# Mutating an antibody Fv against acylphosphatase

The target was an acylphosphatase from Bacteroidota: MTKHYNITVKGIVQGVWYRKNTQDKARELEIKGFVKNLPNGDVYLEAEGNEQQLKLLLDWCAIGPEHARVEHVSFEEADLKSFRHFEIER

The starting Fv, its heavy (HC) and light (LC) chains each numbered sequentially: VH: QVQLVESGGGVVRPGRSLRLSCAASGFTLSFYIMNWVRQAPGKGLEWVAYIQLSGVKKYYRDSVKGRFTISRDDSKNTLYLQMNSLRTEDTAVYYCARGHDEGVINPSGSGALDVWGLGTTVTVSS VL: DIVMTQSPLSLSVTPGEPASISCRSSQSLVNTLGDRNLDWYLQKPGHSPQLLIYLASNRFSGVPDRFSGSGSGTEYTLKISRVEAEDVGVYYCMQNRDRLYTFGQGTKLEIK

Structures and outcomes alike were computed rather than measured, with each mutation's effect inferred from the predicted interface.

## The heavy-chain loops and their light-chain neighbours

The first step introduced HC K57Y in CDR-H2, and the predicted complex became far more stable. The lysine had rested against target I63, whereas tyrosine covered both D59 and I63, probably because a broad ring suited that helical surface. HC Q52 also gained a hydrogen bond to target D59, and HC F31 settled against target E51 and K55. This became the current lead.

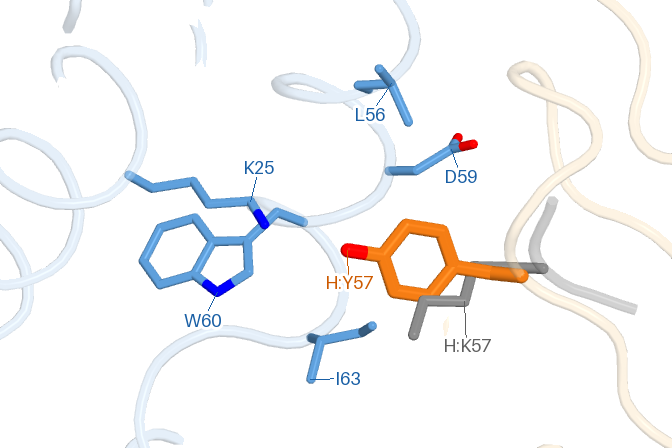
HC K57Y near target D59, W60 and I63, with the old side chain gray, the new one orange and target residues blue. Dashes in these pictures mark polar contacts in a single prediction; only those that persist from model to model count as bonds in the text.

With HC S30E and HC G103Q engineered in, the Fv was modelled as an essentially unchanged partner, and neither was kept. HC E30 traded hydrogen bonds to target K55 for a salt bridge, but sat near the like charge of target E51. HC Q103 packed and hydrogen-bonded with target F75, which glycine had only grazed, while HC F31 left target E51. Gains and costs may have cancelled.

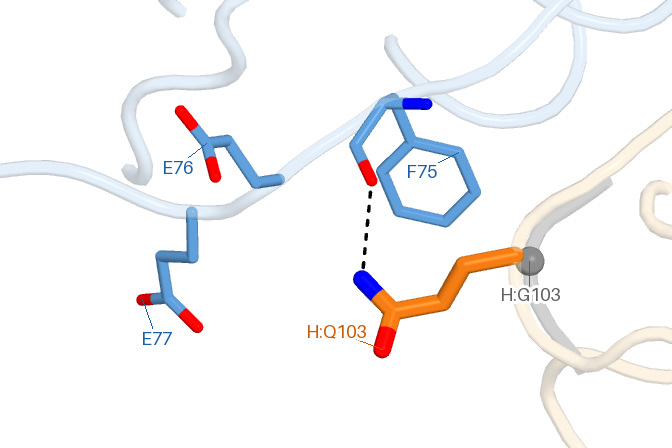
HC G103Q beside target F75, E76 and E77.

The variant carrying HC Q52K and LC N31R seemed a weaker binder in the model. HC K52 still touched target D59, but without glutamine's hydrogen bonds. LC R31 formed a salt bridge to target E71 while LC R97 lost its own, so one ion pair merely replaced another.

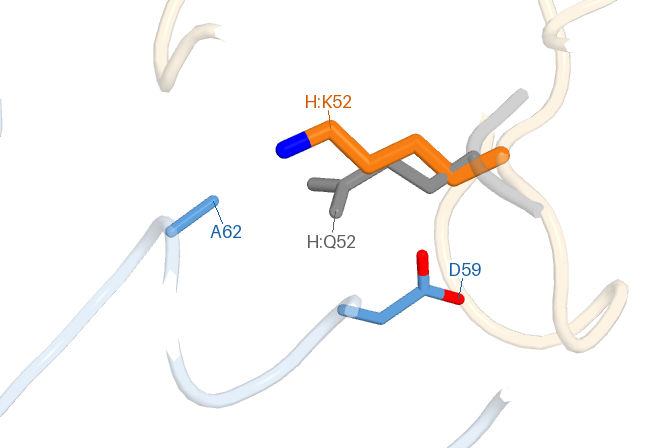
HC Q52K beside target D59 and A62.

Predicted affinity improved after HC I105K and LC N37R. In CDR-H3, the isoleucine had lain against target L58 and A62 and paired its backbone with V73; lysine instead formed a salt bridge to target E76. HC P107 also lost its packing, suggesting a rearranged loop, and LC N31 gained a hydrogen bond to target E71. Neither residue at LC 37 made steady contact, although an indirect contribution remained possible. Both mutations entered the current lead.

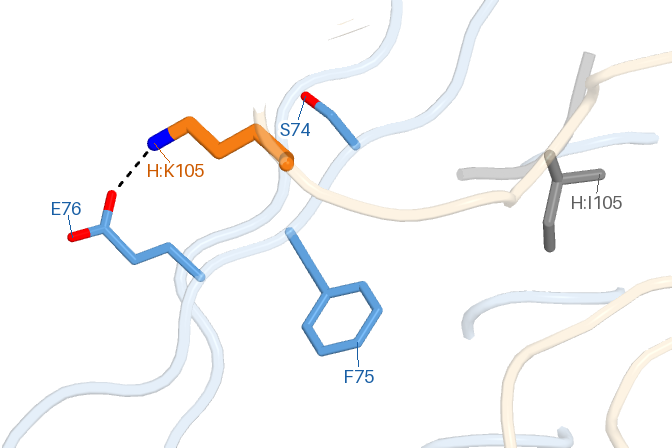
HC I105K near target S74, F75 and E76, with the old binder laid onto the new pose.

## CDR-H2, CDR-L3 and the surface around target D59

When the Fv acquired HC L53Q and LC R99K, the predicted complex was far less stable. HC L53 had nestled against target K55 and L58, its backbone bonded to D59, while LC R99 only brushed target A62 and I63. The variant could not be placed reliably, so lost hydrophobic packing was only a plausible explanation.

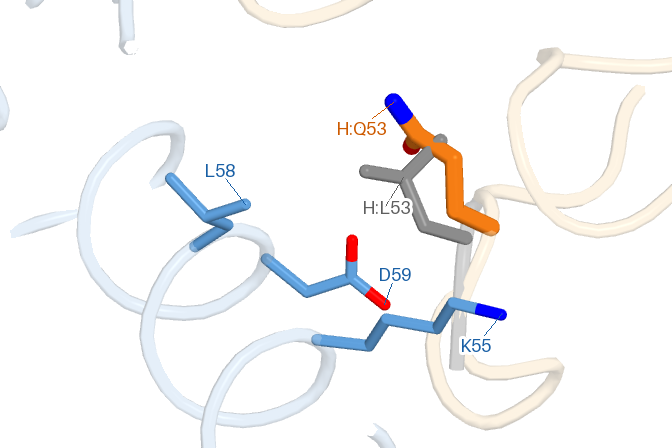
HC L53Q beside target K55, L58 and D59.

LC R99F alone made the Fv a looser partner in the prediction. Phenylalanine found no steady contact where arginine had skimmed target A62 and I63, and HC Q52 lost a hydrogen bond to target D59. The sparse local contacts did not explain the decline.

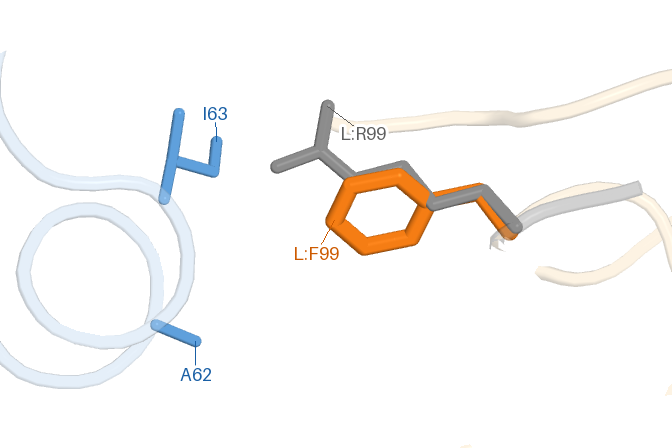
LC R99F near target A62 and I63.

The HC S54G variant was modelled as a far weaker binder. Serine had fitted against target K55 and L56, with backbone hydrogen bonds to target Q52 and D59 and a hydroxyl bond to D59. Glycine gave no trustworthy pose, perhaps because it removed that hydroxyl and loosened the turn.

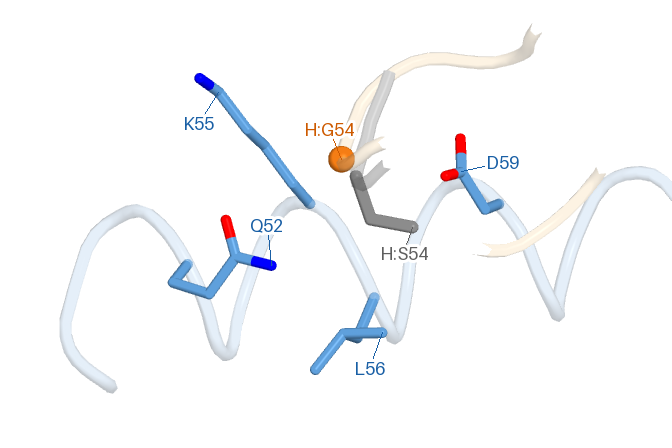
HC S54G laid onto the earlier pose, beside target Q52, K55, L56 and D59.

Computed affinity fell sharply after HC Y57F and LC R97P. Phenylalanine preserved the packing on target D59 and I63, although HC Q52 lost a hydrogen bond to D59. Proline removed the LC R97 salt bridge to target E71, along with a possible repulsion from target R69, and may have distorted CDR-L3. The two mutations' costs could not be separated.

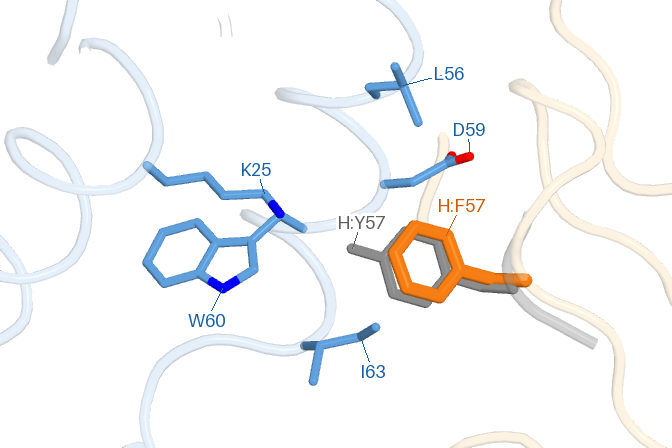
HC Y57F near target D59, W60 and I63.

Once the current lead acquired HC Q52K by itself, the modelled complex was less stable. Lysine again touched target D59 without glutamine's hydrogen bonds, and no salt bridge formed. An unpaired charge was probably costly in this packed spot, even with an acid nearby.

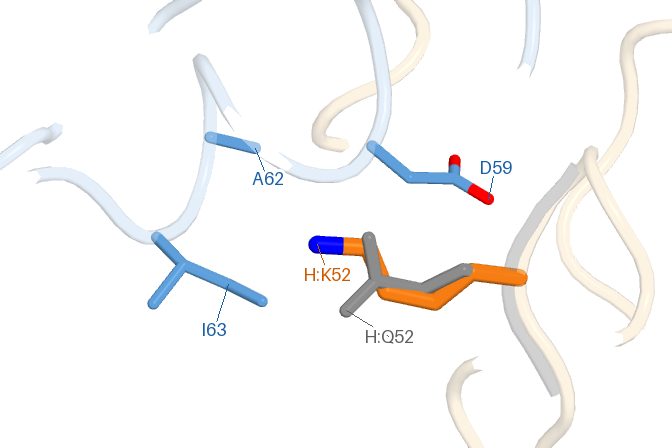
HC Q52K beside target D59, A62 and I63.

## CDR-L1 and the heavy-chain contacts

With LC N31G and LC T32M built in, the Fv was predicted to be a much looser partner. Both original side chains had hydrogen-bonded to target E71. Glycine hardly reached it, and methionine kept the backbone bond and packing on target I12 and E71 but lacked the hydroxyl. LC R37 gained a bond to the E71 backbone, while acidic LC D35 drew near. That target carboxylate was apparently left short of donors.

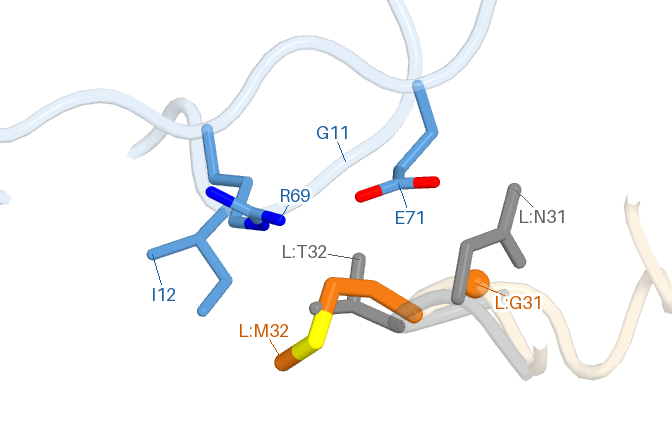
LC N31G and LC T32M near target I12, R69 and E71.

The HC F31Y variant seemed no different as a binder in the model and was not kept. Tyrosine retained the ring's contacts with target Y5, E51, K55 and F75 and added hydrogen bonds to Y5 and E51, while HC S30 gained one to target K55. These may only have repaid the cost of displacing water.

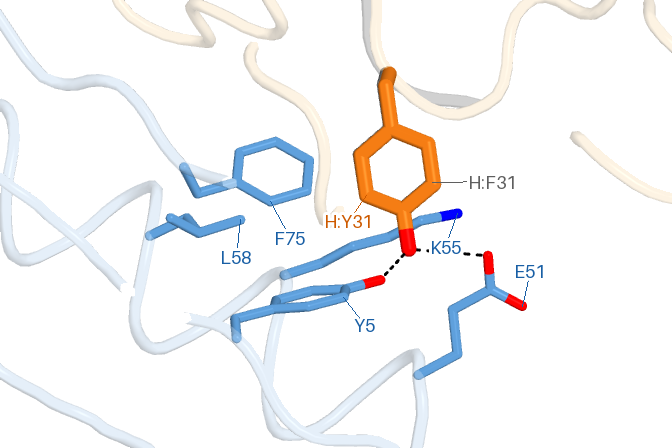
HC F31Y among target Y5, E51, K55 and F75.

Expected affinity dropped steeply after HC L53D and HC K105R, and no dependable pose emerged. Arginine could in principle have preserved the salt bridge to target E76. Aspartate was the likelier culprit, putting a negative charge near target D59 where leucine had covered K55 and L58, but this step did not isolate it.

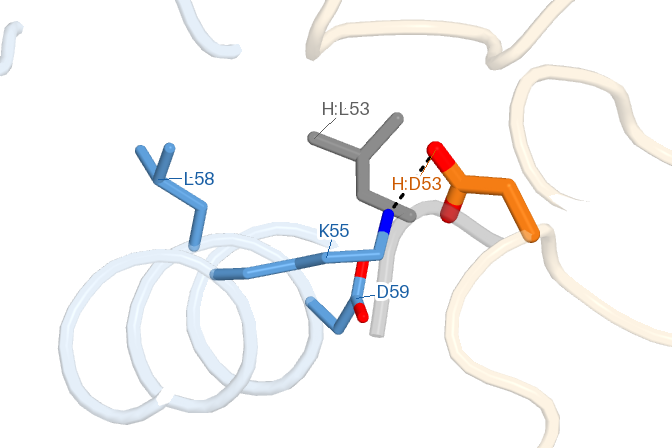
HC L53D beside target K55, L58 and D59.

When the Fv took on HC F31L and HC D101A, the computed complex lost stability. The aromatic ring had spanned target Y5, E51, K55 and F75, whereas leucine scarcely reached F75. Alanine gave up only a glancing contact with target H72, and HC E102 gained packing on target V73. Losing the ring looked the larger cost, though that remained an inference.

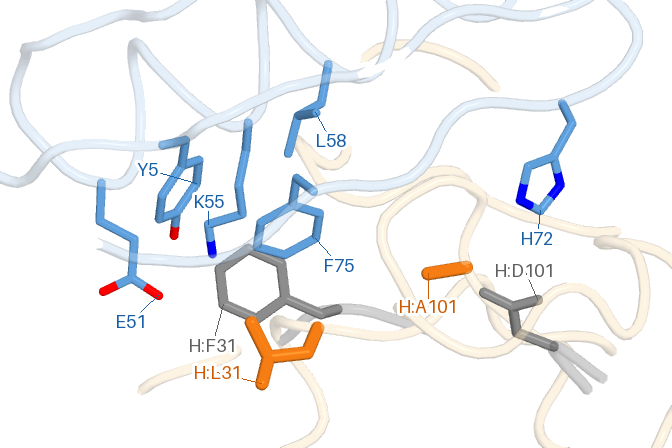
HC F31L and HC D101A with target Y5, E51, K55, H72 and F75.

LC L33F produced a far looser predicted partner. Leucine had lain against target K10 and E71; phenylalanine met G11 and E71 instead. Although HC N106 gained contact with target H72, LC T32 lost its backbone bond and packing with target E71, and LC R97 lost its salt bridge. The ring seemed to unsettle its neighbours' hold on that glutamate.

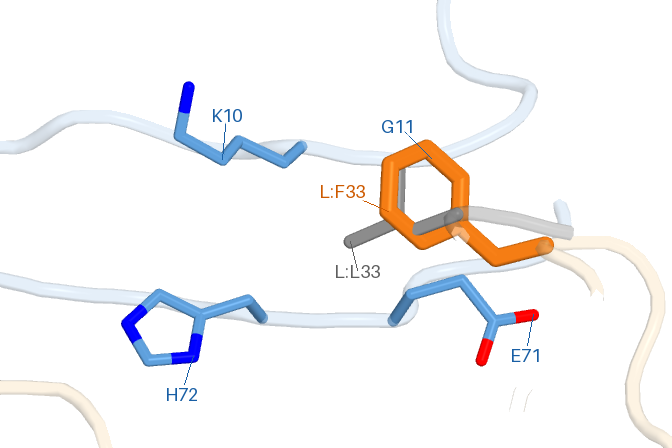
LC L33F near target K10, G11 and E71.

The variant combining HC Y57R and LC L33Q was modelled as a much weaker binder, with no reliable placement. Tyrosine had covered target D59 and I63, and leucine target K10 and E71. Flexible polar replacements may have weakened either patch or both.

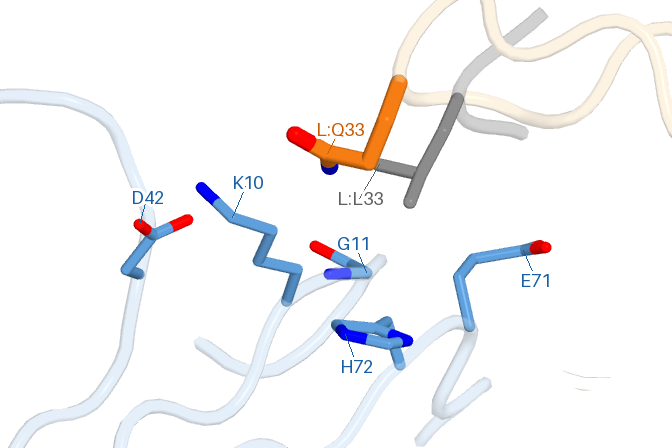
LC L33Q near target K10, G11, D42 and E71.

## CDR-H3 and CDR-H2 along the strand and helix

Predicted affinity was reduced after HC K105D. The salt bridge to target E76 disappeared, and aspartate only grazed target H72 and V73. A short acid presumably could neither reach nor complement the glutamate that lysine had engaged.

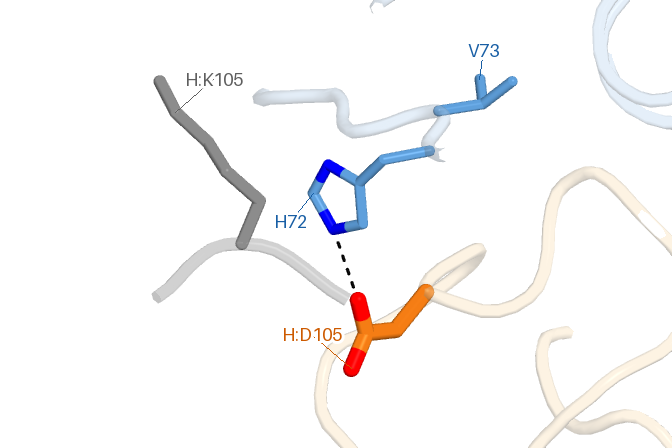
HC K105D near target H72 and V73, with the old binder laid onto the new pose.

With HC S54Y, the modelled complex became far less stable and its pose uncertain. Tyrosine was probably too large for serine's niche among target Q52, K55, L56 and D59. Together with the glycine result, this suggested a need for both small size and a well-placed hydroxyl.

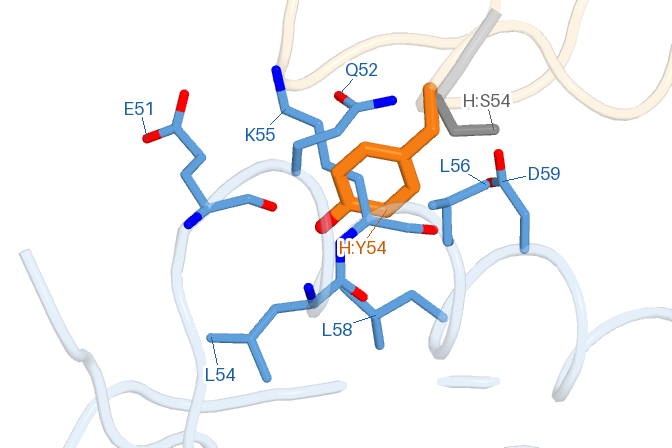
HC S54Y laid onto the earlier pose, among target Q52, K55, L56 and D59.

Engineering in HC Q52L and HC S108V gave a tighter predicted partner, which became the current lead. Leucine stayed against target D59 without glutamine's hydrogen bonds, so these were dispensable in this combination. Where serine had only brushed target H72 and V73, valine packed against L58, V73 and F75 and paired its backbone with V73. Filling this hydrophobic patch was a plausible source of the gain, but neither mutation was tested alone.

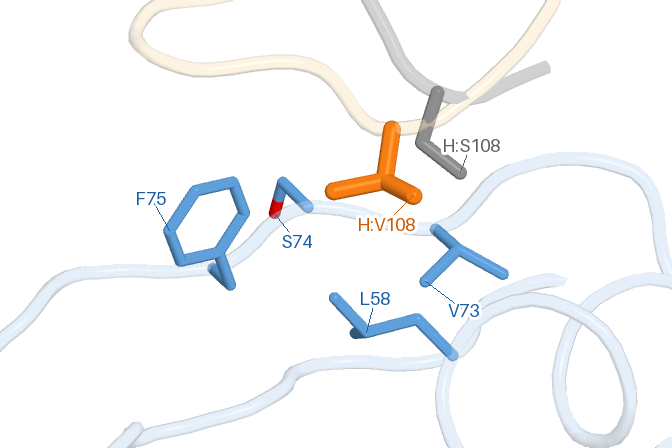
HC S108V beside target L58, V73, S74 and F75.

## The whole interface

The best design overall carried HC Q52L, K57Y, I105K and S108V with LC N37R, and was predicted to bind far better than the start: VH: QVQLVESGGGVVRPGRSLRLSCAASGFTLSFYIMNWVRQAPGKGLEWVAYILLSGVYKYYRDSVKGRFTISRDDSKNTLYLQMNSLRTEDTAVYYCARGHDEGVKNPVGSGALDVWGLGTTVTVSS VL: DIVMTQSPLSLSVTPGEPASISCRSSQSLVNTLGDRRLDWYLQKPGHSPQLLIYLASNRFSGVPDRFSGSGSGTEYTLKISRVEAEDVGVYYCMQNRDRLYTFGQGTKLEIK

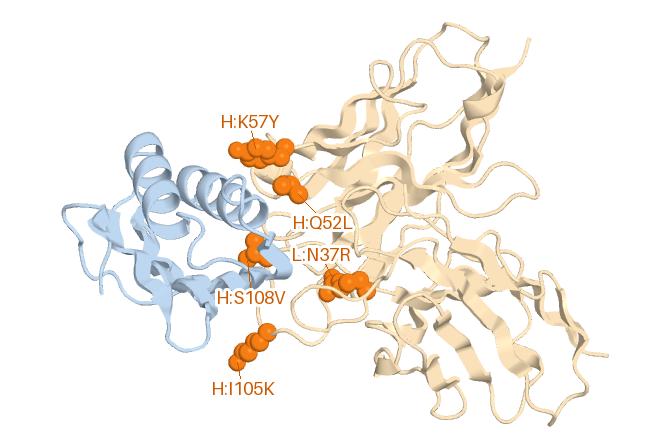
The final complex, with the target pale blue, the binder pale orange and side chains that differ from the start as orange spheres.

Along the target helix from K55 to I63, the predictions favored a hydrophobic leucine at HC 53, a small hydrogen-bonding serine at HC 54 and tyrosine at HC 57, with an uncharged residue at HC 52. Around target L58 and F75, they favored an aromatic ring at HC 31 and, in company with HC L52, a compact hydrophobe at HC 108. Lysine was preferred to aspartate at HC 105, although its salt bridge was not among the contacts of the confidently modelled final interface.

On the light-chain side, the preferred arrangement surrounded target E71 with hydrogen bonds from LC N31 and T32, packing from LC L33 and a salt bridge from LC R97. The predictions argued against lysine at HC 52, glycine or bulk at HC 54, and phenylalanine at LC 33 or LC 99. Less directly, paired mutations warned against polar residues at HC 53 and against stripping target E71 of its polar partners.